# Designing a minibinder against an LprI domain protein

The target is the lysozyme inhibitor LprI N-terminal domain-containing protein from Enhygromyxa salina, possibly a single domain of it.

Target sequence: MTNRVSLSLALLLTTLTLTACGPSADDEAKMKEKMALETARAELMLNAPDCESLEVSLTEFKATNADKLASLDTWWVALGDGAKDKLIEANKAEWDRQSGAMIKASACSEALKAGL

Starting binder sequence: QSEEIRRLKREAKAELKKDPPSAAEVLRQLFRKLYGSASSANVSAALAGVSPEELKRIRTNMLDVLDSQ

Folding the sequences together gives this model.
């Protein structure tokens, strides 16, 4: 009777922990929160009828969300590049929309100064 | 702001001032340094169909925004 399954399982668990170096569950939760806020801001950029209205809406967005955005930025800057790349790839559609929104909004530099 | 954020802003400004082979690449590097995407081709896709003149304007505007931060 071989009850050596625990040794094989321990070796398997050791190798699994070494290969499980991706973003944590906490990182995934923070990324969801980042994407939700930054996509909401991107929609303001994409849908604004002119730069003056965008300035008003981005200023209000920043005032409403300042603490949460600052907290998420601090977390994001400290995150390792490998984890960033994996989180971006997992959220590619939202990331792409945000990039396009920022490029469009770059025509409204005063709005960006006020709201970023 | 931490010293790391100040360093990233300096690097982004330096990249934006270069005379790049393509303004899209400079904006991709800016977004990578400020928003953390090293591997993303997504900025290039978002810039598809943007004229060279508009890319220069985008670069100038983003430098102005960074200077205000």
């Amino acid at each position: 009777m071989t009850n050596r399954v625990s040794l094989s399982l321990a070796l398997l668990l050791t190798t699994l922990t070494l290969t499980a170096c991706g973003p944590s569950a906490d990182d995934e939760a923070k990324m969801k929160e980042k994407m939700a806020l930054e996509t909401a801001r991107a929609e303001l950029m994409l849908n604004a009828p002119d730069c003056e209205s965008l300035e008003v809406s981005l200023t209000e967005f920043k005032a409403t969300n300042a603490d949460k955005l600052a907290s998420l930025d601090t977390w994001w800057v400290a995150l390792g590049d490998g984890a960033k790349d994996k989180l971006i790839e997992a959220n590619k559609a939202e990331w792409d929309r945000q990039s396009g929104a920022m490029i469009k909004a770059s025509a409204c530099s005063e709005a960006l100064k006020a709201g970023l | 702001q931490s010293e790391e954020i100040r360093r990233l802003k300096r690097e982004a400004k330096a990249e934006l001032k270069k005379d790049p082979p393509s303004a899209a690449e400079v904006l991709r590097q800016l977004f990578r340094k400020l928003y953390g995407s090293a591997s993303s081709a997504n900025v290039s896709a978002a810039l598809a169909g943007v004229s060279p003149e508009e890319l220069k304007r985008i670069r100038t505007n983003m430098l102005d925004v960074l200077d205000s931060q």

All structures and binding outcomes here are computed predictions, not measurements.

## Round 1

The binder takes aspartate in place of Ser37 and glycine in place of Ala38, both in a loop. The starting design has no reliable placement on the target, so neither has known contacts.

After these mutations, the binder is predicted to bind more loosely. It remains unplaced, leaving no contacts to explain why. The starting design stays the running best.

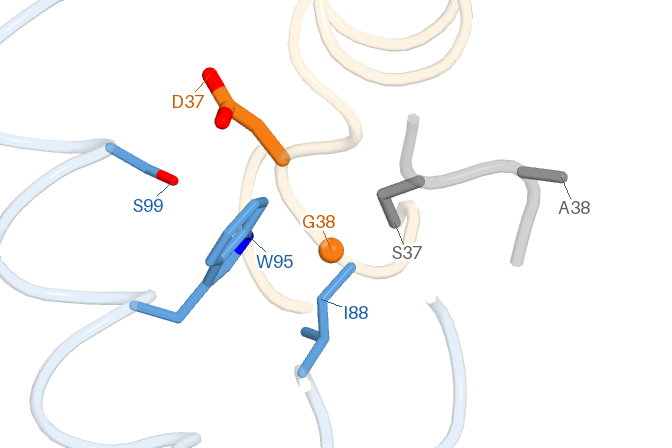
Asp37 and Gly38 near target Ile88, Trp95 and Ser99, with the old binder laid onto the new pose (old side chains gray, new orange, target blue). These views use one predicted model apiece and draw its polar contacts as dashes; the text counts only contacts that most of the models share.

## Round 2

Leucine goes in place of Ser37 and methionine in place of Asn61 in helix 4, again with no known contacts.

With this variant, the binder is expected to hold the target more loosely. The added hydrophobic groups yield no dependable pose, and both are dropped.

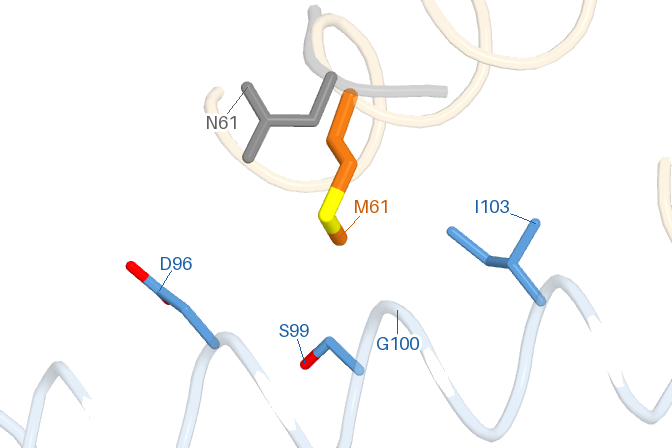
Methionine in place of Asn61 near target Asp96, Ser99, Gly100 and Ile103, with the old binder laid onto the new pose.

## Round 3

The mutations are glycine in place of Ala12 in helix 1 and phenylalanine in place of Ser39 in the loop. Neither old residue has an assignable partner.

Predicted binding is greatly improved, and this becomes the running best. A credible pose emerges, with Phe39 grazing target Trp95 and Gly12 making no lasting contact. The aromatic ring may help seat the loop, but so light a touch hardly explains the gain, and neither mutation is tested alone.

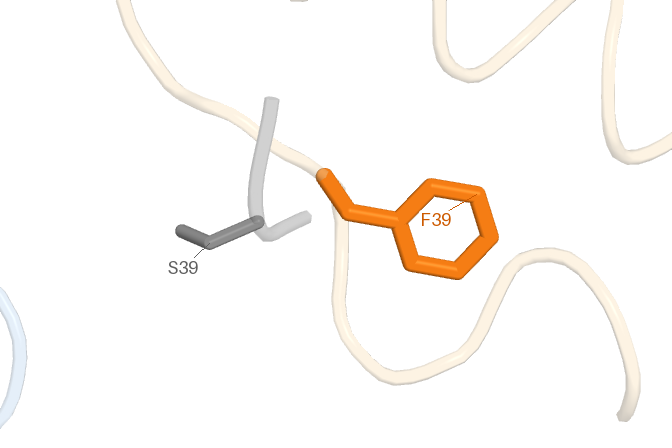
Phenylalanine in place of Ser39, with the old binder laid onto the new pose and no target residue close enough to draw.

## Round 4

Leucine goes in place of Phe39, which brushes target Trp95, and serine in place of Val43 in helix 3, which brushes target Ser99.

After these mutations, the binder is predicted to bind far more loosely. It has no reliable pose, perhaps because the ring or the valine supports the fold as well as touching the target. Both stay.

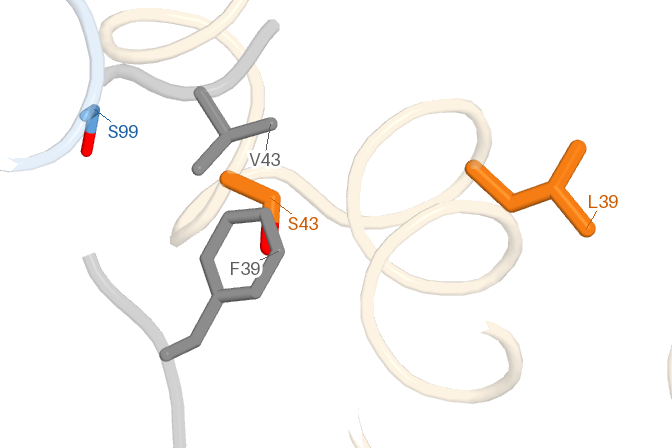
Leu39 and Ser43 with target Ser99, the variant laid onto the earlier design's pose.

## Round 5

Helix 3 takes lysine in place of Ala45, which has no stable contact, and histidine in place of Ala46, which just reaches target Ile103.

With this variant, the binder is expected to hold the target more tightly, making it the running best. His46 hydrogen-bonds to the side chain and backbone of target Asp96 and rests against Ser99, Gly100 and Ile103. Lys45 grazes Asp96. Binder Tyr35 gains contact with target Trp95 but loses its hydrogen bond to Arg41, while binder Phe31 leaves Gln98 and Gly36 loses its bond to Lys84.

A polar ring plausibly suits this spot, filling the space over a glycine while bonding to an acid, though the lysine may share the credit.

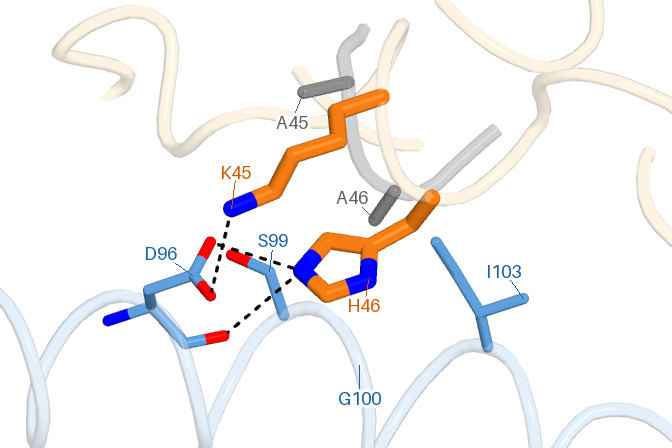
His46 and Lys45 beside target Asp96, Ser99, Gly100 and Ile103.

## Round 6

Methionine goes in place of Phe31, lysine in place of Ala41 and alanine in place of His46. Phe31, in helix 2, lies against target Ser99 and Met102, Ala41 has no steady partner, and His46 bonds to target Asp96.

Predicted binding is greatly impaired, and the variant is dropped. The pose shifts: Met31 only skims Ser99, Ala46 only skims Ile103, and binder Tyr35 and Ser37 leave target Trp95. Lys41 forms a salt bridge with target Asp85, which apparently cannot make up for the lost rings.

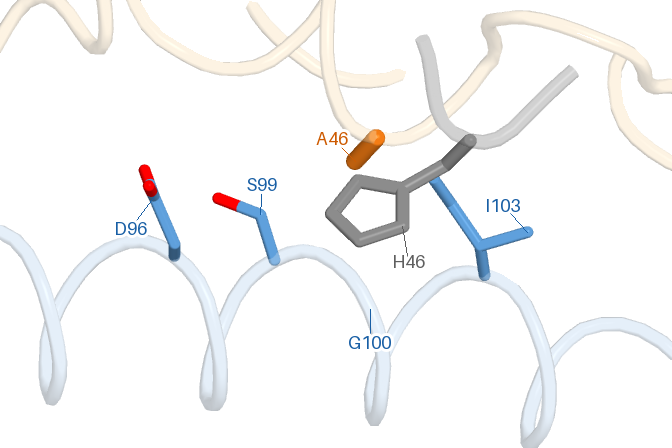
Alanine in place of His46 beside target Asp96, Ser99, Gly100 and Ile103.

## Round 7

This round puts proline in place of Gly36, alanine in place of His46 and lysine in place of Asp64. Gly36 lightly touches target Trp76 and Lys84, and His46 bonds to Asp96. Asp64, in helix 4, forms a salt bridge with target Lys113 but sits near the like-charged Glu110.

After these mutations, the binder is predicted to bind far more loosely, and none is kept. No trustworthy pose remains. Proline may distort the loop, alanine cannot make histidine's side-chain bonds, and lysine would face another positive charge at Lys113.

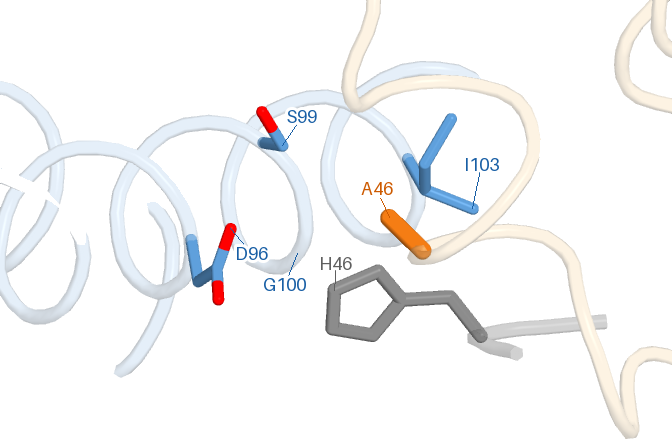
Alanine in place of His46, shown with target Asp96, Ser99, Gly100 and Ile103.

## Round 8

Glutamine goes in place of Tyr35, and leucine in place of both Ile58 and Asn61. Tyr35 ends helix 2 against target Glu38, Trp95, Gln98 and Met102, its backbone bonding to Trp76. Ile58 touches target Ser106, while Asn61 bonds to that serine's backbone and meets Ser109.

With this variant, the binder is expected to hold the target far more loosely, and it cannot be placed reliably. Losing a broad aromatic surface or the asparagine's hydrogen bond could account for this. The running best stands.

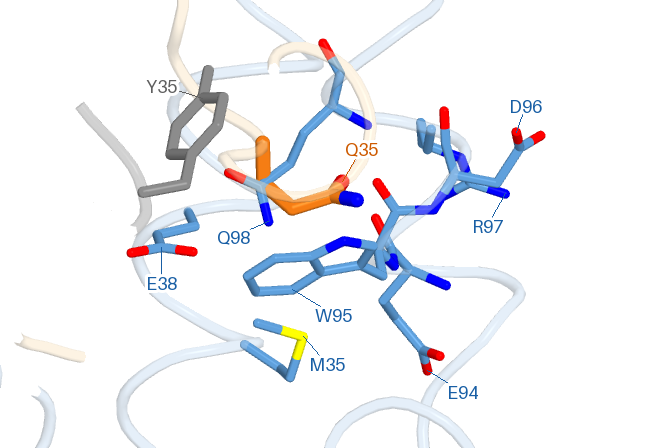
Glutamine in place of Tyr35 near target Glu38, Trp95 and Gln98, the variant laid onto the earlier design's pose.

## Round 9

Leucine goes in place of Ala41, which has no steady contact, and proline in place of Val65, which lies against target Ser109 and Leu112.

Predicted binding is greatly impaired, with no credible pose, and both are discarded. Proline lacks the backbone hydrogen a helix needs and probably disrupts helix 4, though the leucine may contribute.

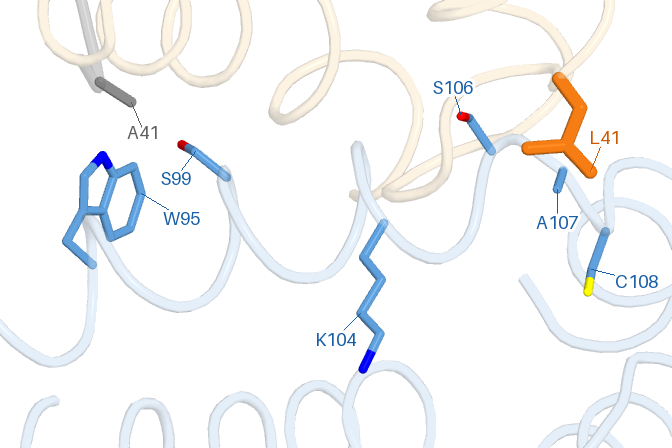
Leucine in place of Ala41 near target Trp95, Ser99 and Ser106, the variant laid onto the earlier design's pose.

## Round 10

The binder takes isoleucine in place of Leu27, arginine in place of Lys45 and leucine in place of Val65. Leu27, in helix 2, meets target Ile103, Lys45 grazes Asp96, and Val65 covers Ser109 and Leu112.

After these mutations, the binder is predicted to bind more loosely, and they are dropped. Ile27 keeps its partner, Arg45 forms a salt bridge with Asp96, and Leu65 trades Ser109 for Lys113. Binder Phe31 and Gly36 regain target Gln98 and Lys84, but binder Leu30, Met62 and Asp64 lose packing against Met102, Leu112 and Lys113, respectively. The reshaped hydrophobic side chains may crowd their neighbours.

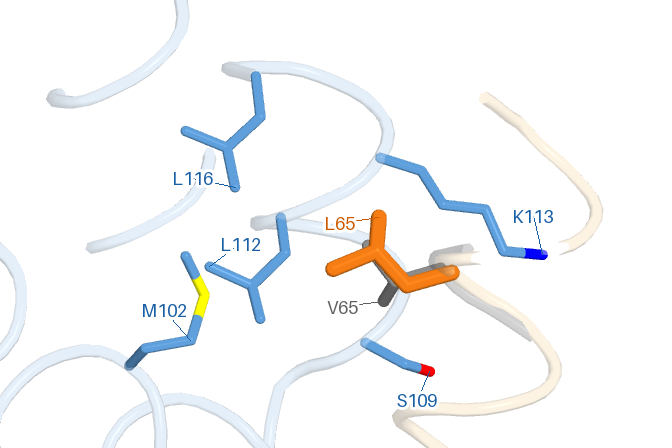
Leucine in place of Val65 beside target Ser109, Leu112 and Lys113.

## Round 11

Leucine goes in place of Gly36, lightly touching target Trp76 and Lys84, and phenylalanine in place of the terminal Gln69, lightly touching target Leu116.

With this variant, the binder is expected to hold the target far more loosely, so neither is kept. No reliable pose is found. As with proline earlier, the loop may need glycine's flexibility, although position 36 is never changed alone.

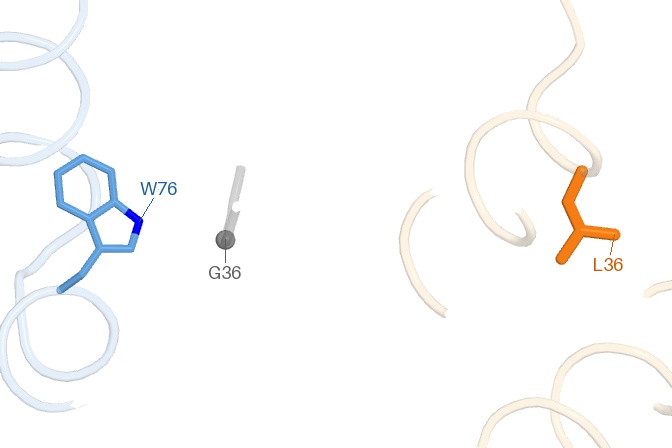
Leucine in place of Gly36 near target Trp76, the variant laid onto the earlier design's pose.

## Round 12

Valine goes in place of Ala38, serine in place of Asn42 and alanine in place of Ser44. Only Asn42, in helix 3, has a steady partner, lying against and hydrogen-bonding to target Asp96.

Predicted binding is improved, and this becomes the running best. Ser42 keeps Asp96 and also bonds to target Ser99, Val38 brushes Trp95, and Ala44 makes no stable contact. Binder Tyr35, Phe39 and Ile58 lose packing against target Trp95, Ile88 and Ser106, respectively. The short hydroxyl side chain may fit better between its polar partners, and alanine may steady the helix, but their effects are not separated.

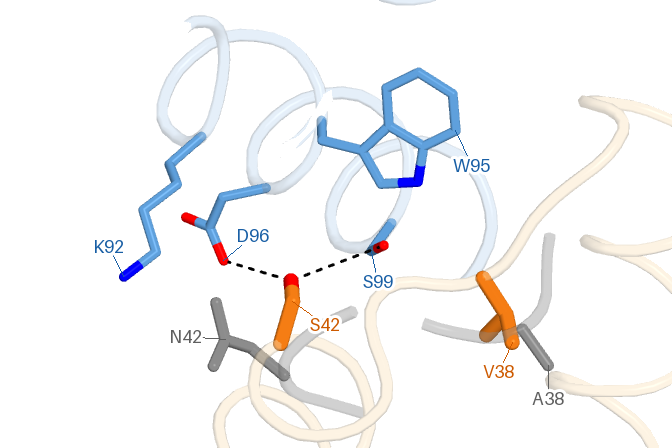
Ser42 and Val38 beside target Lys92, Trp95, Asp96 and Ser99.

## Round 13

Methionine goes in place of Gln1, which has no lasting contact, and leucine in place of Gln69, which skims target Leu116.

After these mutations, the binder is predicted to bind far more loosely, and both are dropped. Met1 finds no partner. Leu69 settles against Leu116, but the pose shifts, and binder Leu27, Phe31 and Leu34 lose target Ile103, Ser99 and Leu116, respectively. The terminal contact may come at the expense of helix 2.

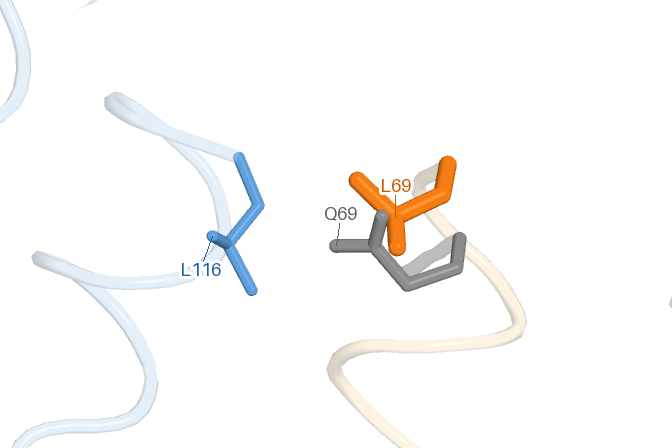
Leucine in place of Gln69 beside target Leu116.

## Round 14

Methionine in place of Gln1 and leucine in place of Gln69 return, with threonine in place of Ser2 in helix 1. Of the old residues, only Gln69 reaches the target, at Leu116.

With this variant, the binder is expected to hold the target far more loosely. It has no dependable pose, so contacts offer no explanation. The running best stands.

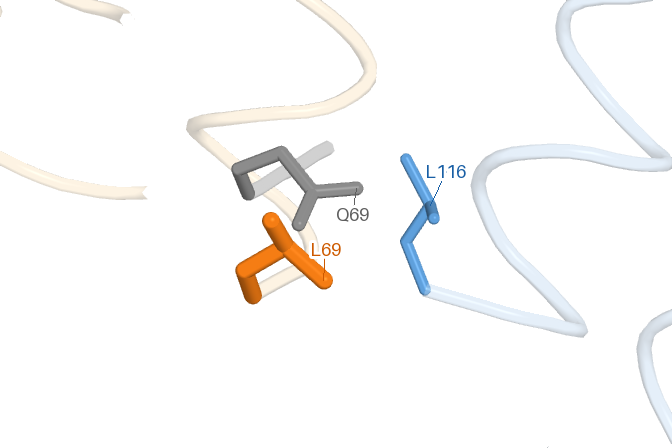
Leucine in place of Gln69, shown with target Leu116.

## Round 15

Methionine in place of Gln1, which has no steady partner, is paired with alanine in place of Ser68, which ends helix 4 against target Lys113.

Predicted binding is greatly impaired, and the pair is discarded. Met1 again finds no partner, Ala68 keeps Lys113, and binder Tyr35 regains target Trp95. However, target Asp96 loses its salt bridge with binder Lys45 and a hydrogen bond with His46. That could explain the drop, though how such distant mutations cause it is unclear.

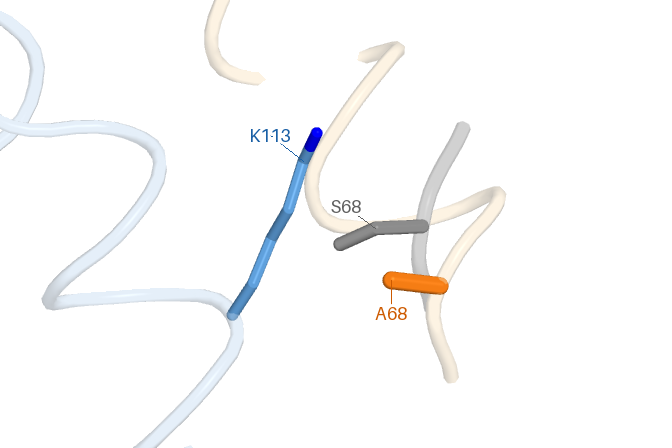
Alanine in place of Ser68 beside target Lys113.

## Round 16

Threonine goes in place of Ser2 and valine in place of Lys33 in helix 2. Neither old residue touches the target consistently.

After these mutations, the binder is predicted to bind far more loosely, and neither is kept. The new residues also lack steady contacts, and binder Tyr35 gains target Met102. The contacts do not explain the result, though beta-branched residues can destabilize helices.

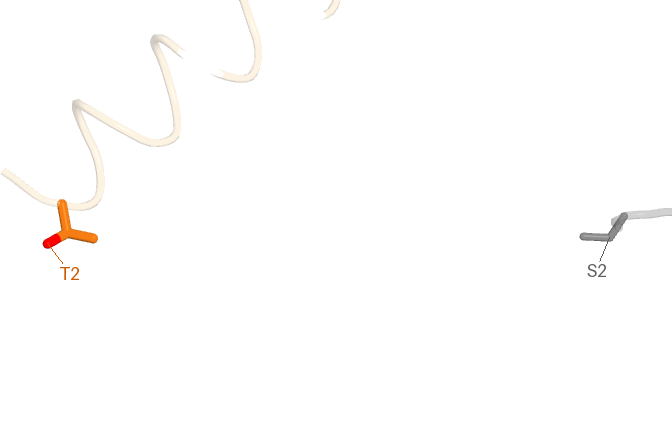
Threonine in place of Ser2, with the old binder laid onto the new pose and no target residue close enough to draw.

## Round 17

Alanine goes in place of Ser68, against target Lys113, and leucine in place of Gln69, grazing target Leu116.

With this variant, the binder is expected to hold the target far more loosely, so it is dropped. Ala68 keeps Lys113, Leu69 lies against Leu116, and binder Ile58 regains target Ser106, while Tyr35 loses Gln98. These modest changes do not account for so large a decline.

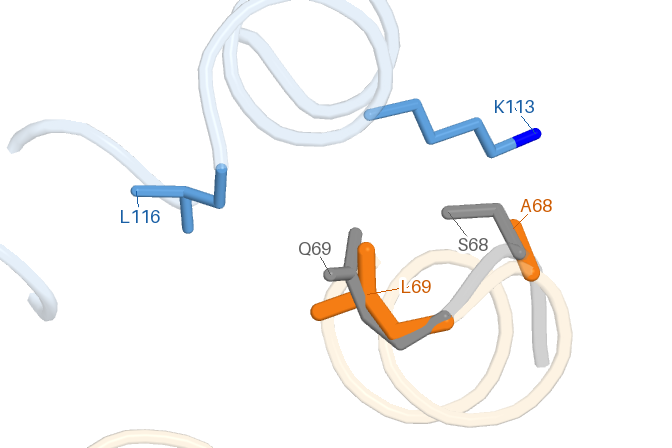
Ala68 and Leu69 beside target Lys113 and Leu116.

## What the target wants

The overall best is the round 12 design, which carries the mutations of rounds 3, 5 and 12. It has a confidently modelled interface and is predicted to bind far better than the start.

Final binder sequence: QSEEIRRLKREGKAELKKDPPSAAEVLRQLFRKLYGSVFSASVAKHLAGVSPEELKRIRTNMLDVLDSQ

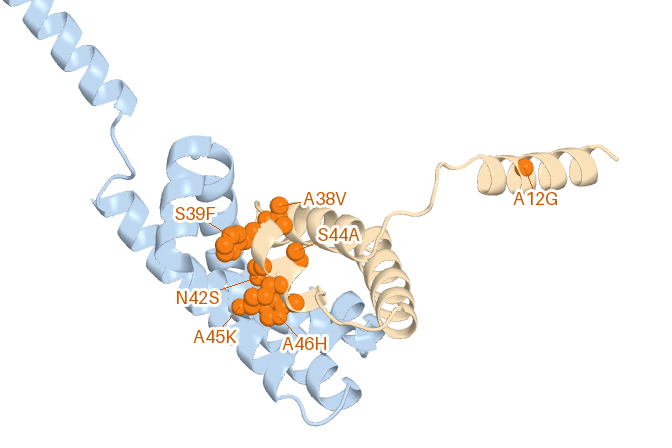
The final complex, with the target pale blue, the binder pale orange and side chains that differ from the start as orange spheres.

Because mutations always came in groups, these preferences are inferences. Around target Asp96, the predictions favor a polar cluster on binder helix 3: a small hydroxyl at 42, a positive charge at 45 and histidine at 46, reaching across Gly100 to Ile103.

Beside it, they favor hydrophobic side chains. Binder Leu27 and Leu47 meet target Ile103, Leu30 and Phe31 cover Met102, and Leu34 meets Leu116. In and around the loop, they favor aromatic rings, with binder Tyr35 against target Gln98 and Phe39 against Lys92 and Trp95, plus glycine at 36, whose backbone bonds to Trp76.

On helix 4, they favor a hydrogen-bonding side chain at 61 for the backbone of target Ser106, hydrophobic Met62 and Val65 against Leu112, and an acid at 64, with Ser68 nearby, for Lys113.

The predictions disfavor variants that remove the interface rings, replace Gly36, put proline in helix 4 or make the termini more hydrophobic. They also do not favor a new salt bridge or hydrophobic contact when established packing is lost along with it.